# Reading an antibody interface on a bacterial multi-ubiquitin domain

A protein surface that mixes greasy side chains with charges and exposed backbone poses a chemical problem: a binder must displace water from the first while satisfying the polar groups it covers. Here that surface belongs to a bacterial multi-ubiquitin domain-containing protein, and the binder is an antibody Fv. All structures are computational predictions, and all outcomes are calculated from their interfaces, with nothing measured.

Target sequence: MAEQRPESKDGKFTYKVNGTQFDSKSEFLTAREILEMAAKASVIPGKPDEYYLQGDKRRYKDDDKIDLQEDNIFITIPNTPTPVASRNRV

Starting Fv: VH: EVQLVESGGGVVQPGRSLRLSCAASGFTLSSVDMHWVRQAPGRGLEWVAVIDHVKGEPHYVDSVKGRFTISRDNSKNTLYLQMNSLRAEDTAVYFCASGEVWMSFLLQYWGQGTLVTVSS VL: DIQMTQSPSSLSASVGDRVTITCRASQSISFILNWYQQKPGKAPNLLIFAADHLASGVPSRFSGSGSGTEFTLTISSLQPEDFAAYYCLQMLEHPRTFGQGTRLEIK

Numbering runs sequentially along each chain and follows no antibody scheme. Each candidate is compared with the baseline, the best design so far.

## CDR-H3 and the light-chain loops

How does heavy-chain W102I/light-chain F31A alter recognition of the target? Predicted recognition worsens sharply. In CDR-H3, Trp102 rests on target Pro45, whereas isoleucine meets target Tyr51 and Pro78 in a shifted pose. In CDR-L1, Phe31 covers target Gln54, Gly55, Asp56, Ile73 and Ile75, a patch that alanine hardly reaches. Losing that broad cover is a plausible cost, though either replacement could contribute.

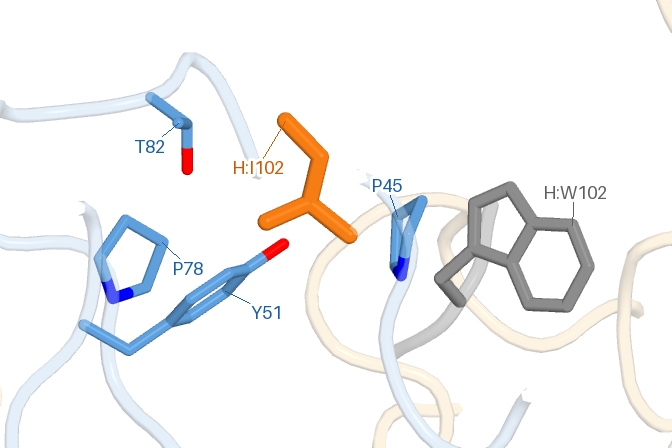
Heavy-chain W102I near target Pro45, Tyr51 and Pro78, with the old binder laid onto the new pose, the old side chain gray, the new one orange and target residues blue. Throughout, dashed lines are the polar contacts of just the one model drawn; some don't hold up in repeat predictions, and the text doesn't count them.

What does light-chain A50F do to affinity? It lowers the predicted affinity. Ala50 in CDR-L2 only grazes target Ile75, and phenylalanine makes real contact. However, the pose moves and light-chain His53 stops lying against target Gln54. The ring may demand more room than the original arrangement offers.

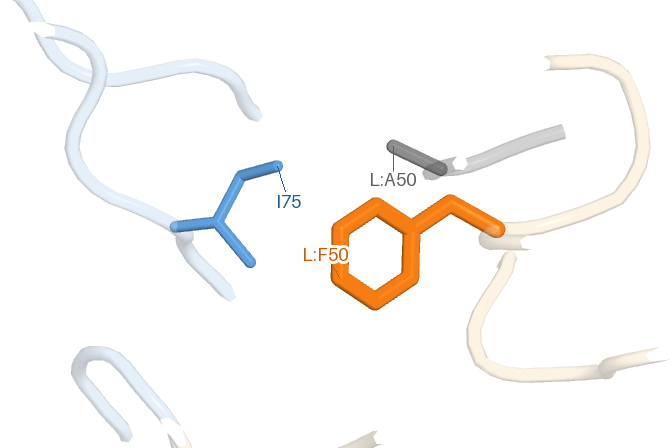
Light-chain A50F beside target Ile75.

Relative to the baseline, would heavy-chain S104D be expected to raise or lower binding? Lower it, most likely. Serine and aspartate at this CDR-H3 position both just brush target Asn18, so the contacts do not explain the result. A charge brought near the interface without a partner may be costly.

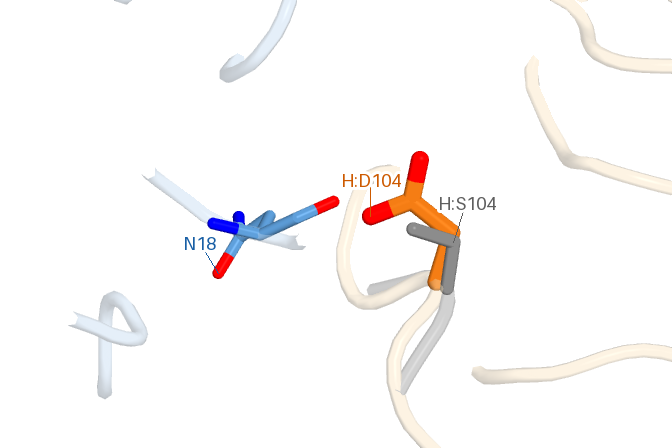
Heavy-chain S104D beside target Asn18.

Is light-chain F31N/L92E one to keep, cut or regard with indifference? Cut; predicted binding is far worse. Phe31 and CDR-L3 Leu92 both touch target Ile73 in the baseline. With polar side chains at both positions, no reliable bound arrangement emerges. Stripping the nonpolar cover from this patch is a likely cause, but the share of each replacement is unknown.

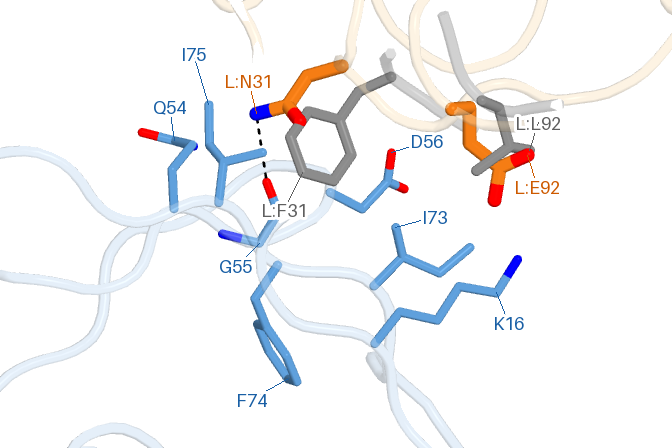
Light-chain F31N/L92E with target Lys16, Gln54 to Asp56 and Ile73 to Ile75.

## CDR-H1 and CDR-L1

How does heavy-chain G26A change the way the binder recognises the target? Modelled recognition is essentially unchanged, and the baseline stays. Gly26 in CDR-H1 skims target Ala85, Asn88 and Arg89, while alanine makes no lasting contact. Such glancing encounters with the target's tail seem to contribute little.

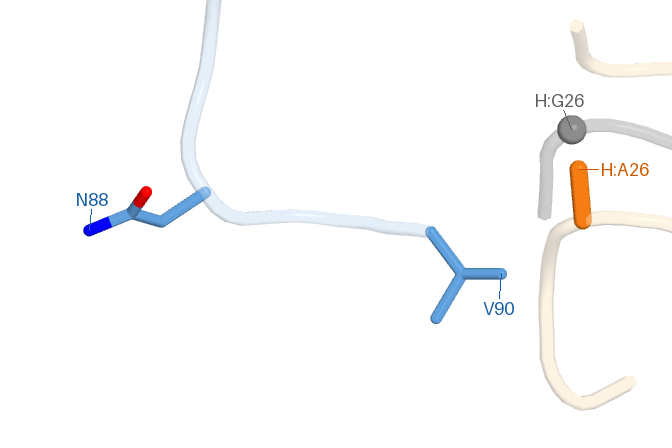
Heavy-chain G26A with target Asn88 and Val90.

What happens to affinity with heavy-chain F27S/light-chain F31Y? It is predicted to fall. Tyr31 keeps most of the old ring's contacts and adds hydrogen bonds to the backbone of target Gln54, Ile73 and Ile75, in an altered pose. Serine gives up the faint contact of Phe27 with target Ala85 and Asn88. An aromatic at heavy-chain 27 often supports CDR-H1 itself, so the cost may be internal, but this pair cannot establish that.

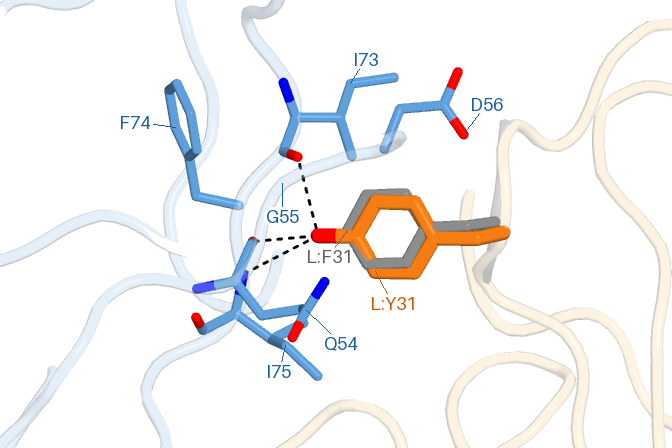
Light-chain F31Y with target Gln54 to Asp56 and Ile73 to Ile75.

Should heavy-chain S31F/light-chain S30E raise or lower binding? It is expected to lower it greatly. Heavy-chain 31 has no consistent target contact as either residue. Light-chain Ser30 lies lightly against target Asp56 and Ile73; glutamate engages Ile73 more fully but brings its negative charge close to Asp56. Repulsion is a reasonable suspect, although the glutamate is not tested alone.

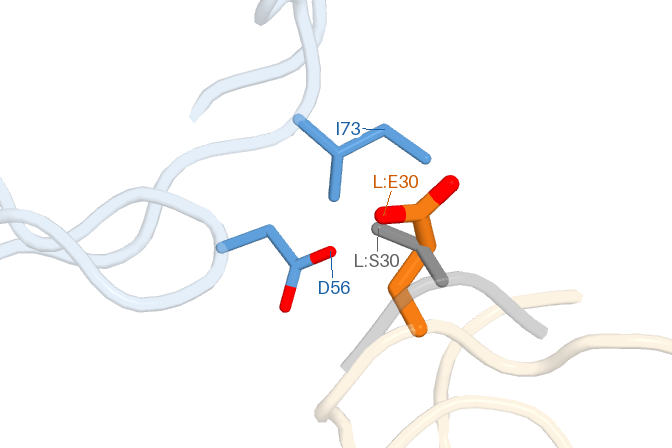
Light-chain S30E beside target Asp56 and Ile73.

## Along the CDR-H3 loop

What is the call on heavy-chain F105Y: keep, cut or indifferent? Keep; predicted binding improves, and this candidate becomes the baseline. Phe105 sits against target Asn18 and Ile75. Tyrosine preserves both contacts, reaches target Gly19 and hydrogen-bonds to its backbone, while heavy-chain Met103 gains contact with Ile75. The site appears to suit a ring with a polar tip, which can cover nonpolar surface and satisfy nearby backbone at once.

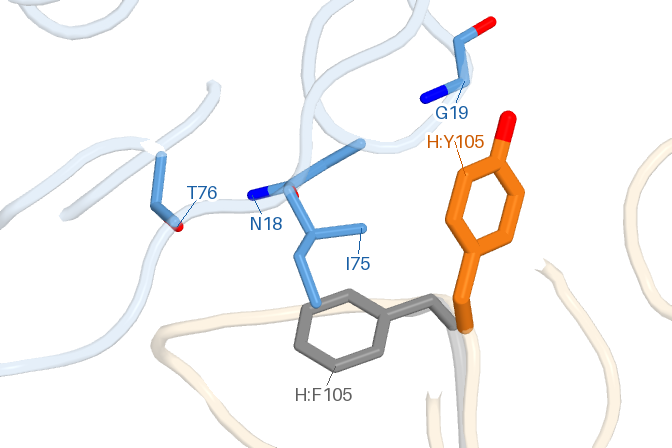
Heavy-chain F105Y with target Asn18, Gly19, Ile75 and Thr76.

How does heavy-chain V101P affect recognition? In the prediction it stays about level, so valine remains. Val101 touches target Pro45 and Arg87, and proline retains only Pro45. Heavy-chain Ser104 also loses a hydrogen bond to the backbone of target Asn18. Either these contacts matter little or a stiffer loop offsets their loss.

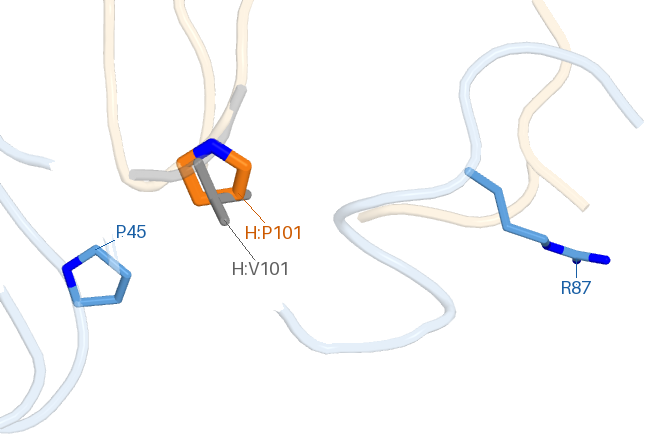
Heavy-chain V101P with target Pro45 and Arg87.

What does heavy-chain W102R/light-chain E93D do to affinity? It raises the predicted affinity, and both replacements enter the baseline. In the Tyr105 design, Trp102 lies against target Tyr51, Ile77 and Pro78, with its backbone bonded to target Asn18 and Thr76. Arginine keeps Tyr51 and Pro78, probably through its long aliphatic stem, and hydrogen-bonds to target Thr80. In CDR-L3, Glu93 has no stable partner, whereas aspartate forms a salt bridge with target Lys16.

The pose also adjusts: heavy-chain His53 bonds to the backbone of target Val43, and Tyr105 trades the Gly19 backbone for that of Thr76. The gain cannot be assigned to either replacement alone.

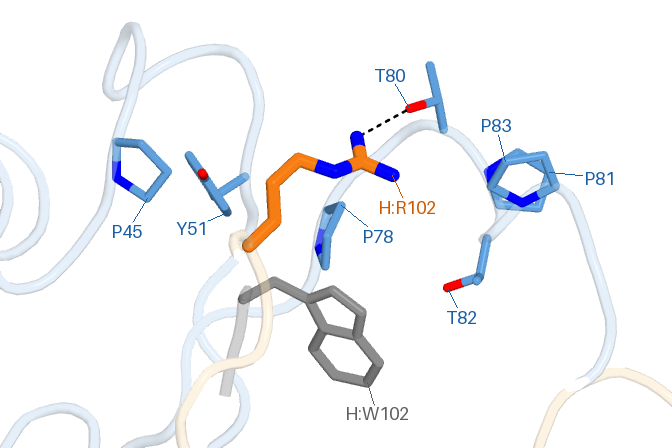
Heavy-chain W102R with target Pro45, Tyr51, Pro78 and Thr80 to Pro83.

## CDR-H2 and CDR-L2

Against this baseline, would heavy-chain H53Y be expected to strengthen or weaken binding? Weaken it, most likely. His53 in CDR-H2 hydrogen-bonds to the backbone of target Ser42 and Val43. Tyrosine leans on Val43 and keeps that bond, but loses the one to Ser42, and the distant salt bridge to target Lys16 disappears. The compact histidine seems a better fit for this stretch of backbone.

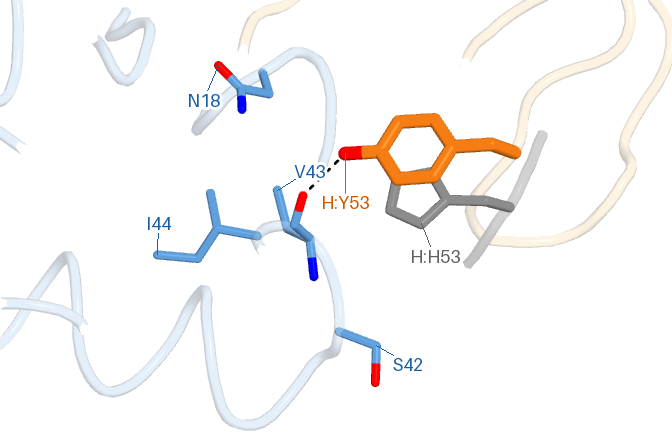
Heavy-chain H53Y with target Asn18, Ser42, Val43 and Ile44.

Keep, cut or indifferent for light-chain A55Q? Indifferent; computed binding is flat, and alanine stays. Neither residue at this CDR-L2 position holds a contact with the target. A hydrogen bond appears elsewhere, between heavy-chain Glu100 and target Thr82, without evident benefit.

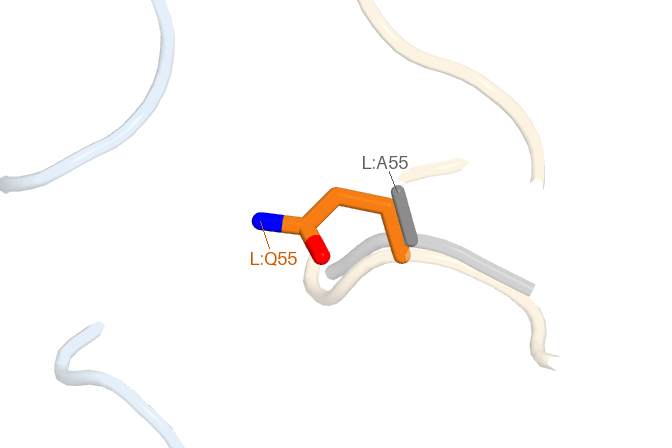
Light-chain A55Q, with no target residue close enough to be drawn.

## Across both chains

How does heavy-chain R102W/light-chain F31T alter recognition? Modelled recognition becomes far worse. The restored tryptophan settles on target Pro45, giving up arginine's contacts with target Tyr51, Pro78 and Thr80. Threonine scarcely reaches the patch that Phe31 covers. As the pose moves, light-chain Ile32 leaves target Ile73 and light-chain His53 leaves target Gln54. Both replacements may hurt, but every candidate lacking a ring at light-chain 31 suffers a large predicted loss.

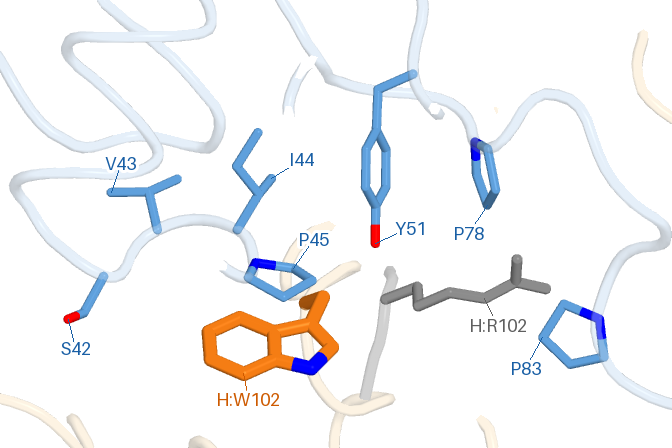
Heavy-chain R102W with target Ser42 to Pro45, Tyr51, Pro78 and Pro83.

What does heavy-chain E100Y/R102G mean for affinity? The predicted affinity drops. Tyrosine exchanges the contact of Glu100 with target Thr82 for one with Pro83. Glycine bonds through its backbone to target Thr76, but has no side chain to reach Tyr51, Pro78 or Thr80. The salt bridge to target Lys16 also goes. An emptied position 102 and a looser CDR-H3 could explain the decline, though the tyrosine may contribute.

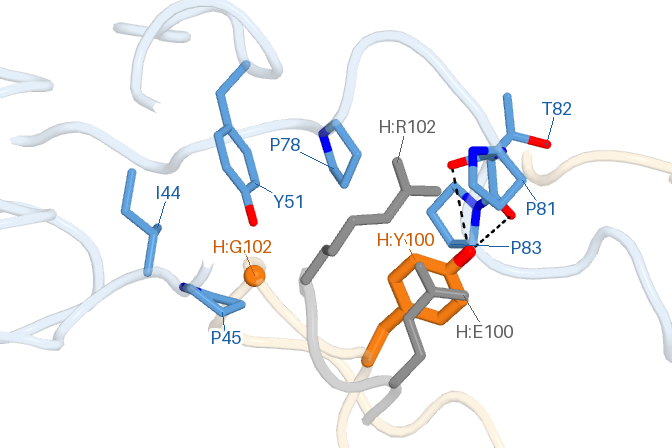
Heavy-chain E100Y/R102G with target Pro45, Tyr51, Pro78 and Pro81 to Pro83.

Would heavy-chain S104A/light-chain S56T be likely to raise or lower binding? Lower it, by the prediction. Ser104 grazes target Val43, while alanine rests against target Asn18. Light-chain 56, in CDR-L2, merely swaps faint contacts with target Thr82 and Val84 for one with Pro81. The pose shifts, and heavy-chain His53 and Val54 lose their hold on target Ser42 and Val43. Serine at 104 may help position the loops, since both candidates that replace it fare worse.

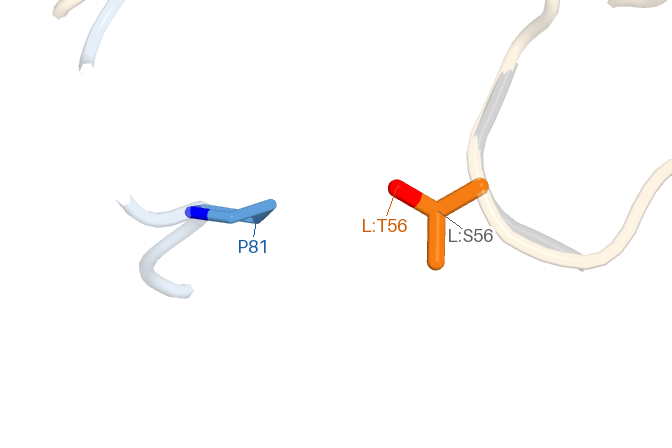
Light-chain S56T near target Pro81, with the old binder laid onto the new pose.

What is the call on light-chain F31Y/S56T? Indifferent; predicted binding holds level, and neither replacement is adopted. Tyr31 covers nearly the same patch as phenylalanine and again bonds to the backbone of target Gln54, Ile73 and Ile75, while Thr56 drops serine's faint contacts. The new bonds may only repay the cost of taking a hydroxyl out of water. The result hints that heavy-chain F27S and S104A drive the earlier losses in their pairs, without proving it.

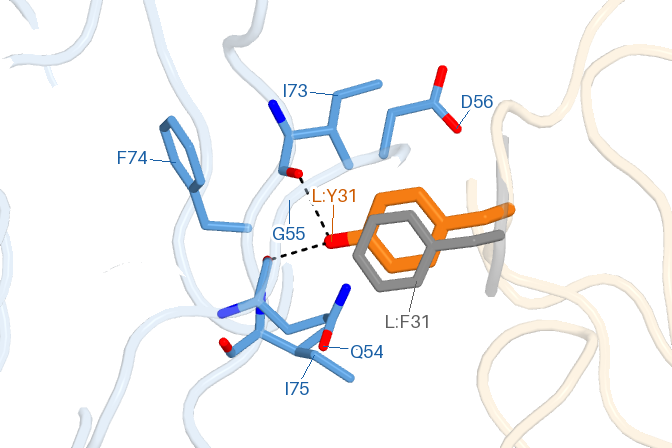
Light-chain F31Y with target Gln54 to Asp56 and Ile73 to Ile75.

How does heavy-chain E100D change recognition? Predicted recognition is about the same, so glutamate stays. Glu100 lies against target Thr82, while the shorter aspartate only brushes target Pro83. The Thr82 contact appears dispensable when the charge is retained.

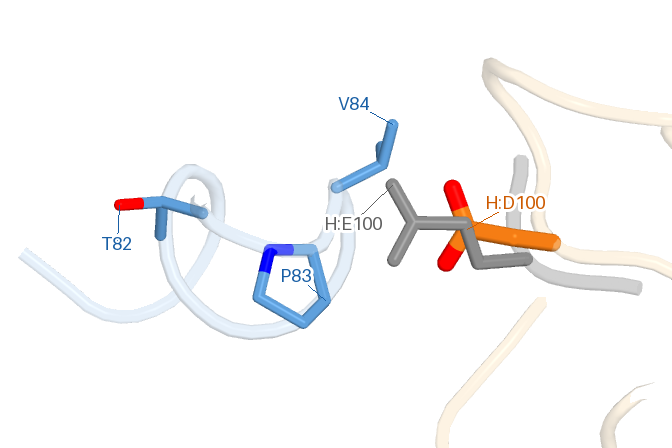
Heavy-chain E100D with target Thr82, Pro83 and Val84.

## The whole interface

The best design carries heavy-chain W102R/F105Y and light-chain E93D. It is predicted to bind far better than the starting Fv, and its interface is modelled with confidence.

Final Fv: VH: EVQLVESGGGVVQPGRSLRLSCAASGFTLSSVDMHWVRQAPGRGLEWVAVIDHVKGEPHYVDSVKGRFTISRDNSKNTLYLQMNSLRAEDTAVYFCASGEVRMSYLLQYWGQGTLVTVSS VL: DIQMTQSPSSLSASVGDRVTITCRASQSISFILNWYQQKPGKAPNLLIFAADHLASGVPSRFSGSGSGTEFTLTISSLQPEDFAAYYCLQMLDHPRTFGQGTRLEIK

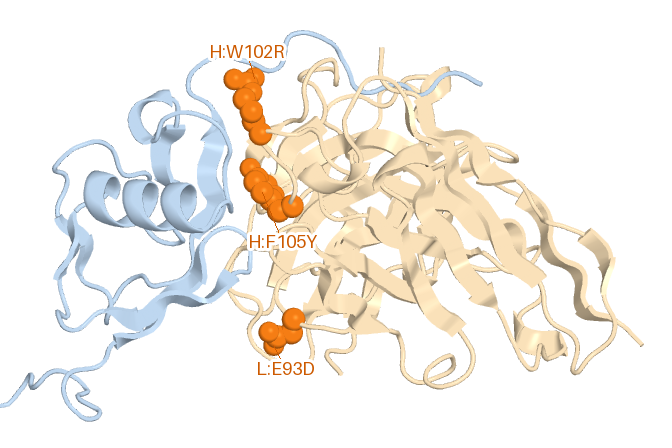
The final complex, with the target pale blue, the binder pale orange and side chains that differ from the start shown as orange spheres.

On the light chain, the predictions favor an aromatic ring at 31 over target Gln54 to Asp56 and Ile73 to Ile75, with nonpolar Ile32 and Leu92 flanking Ile73. Light-chain His53 and Ser67 supply hydrogen bonds to target Gln54 and Asp56, and Asp93 offers a negative charge to target Lys16.

On the heavy chain, they favor tyrosine at 105 against target Asn18 and Ile75, the best-isolated gain. Arginine at 102, adopted together with light-chain Asp93, spans target Tyr51 and Pro78 and bonds to Thr80. Histidine at 53 suits the backbone of target Ser42 and Val43, and serine is preferred at 104.

They argue against small or polar nonaromatic residues at light-chain 31, an acid at light-chain 30 beside target Asp56 or at heavy-chain 104, and larger rings at light-chain 50 or heavy-chain 53, although the evidence at light-chain 30 and 31 comes from paired replacements. Added contacts seem most useful when they leave the rest of this interface well seated.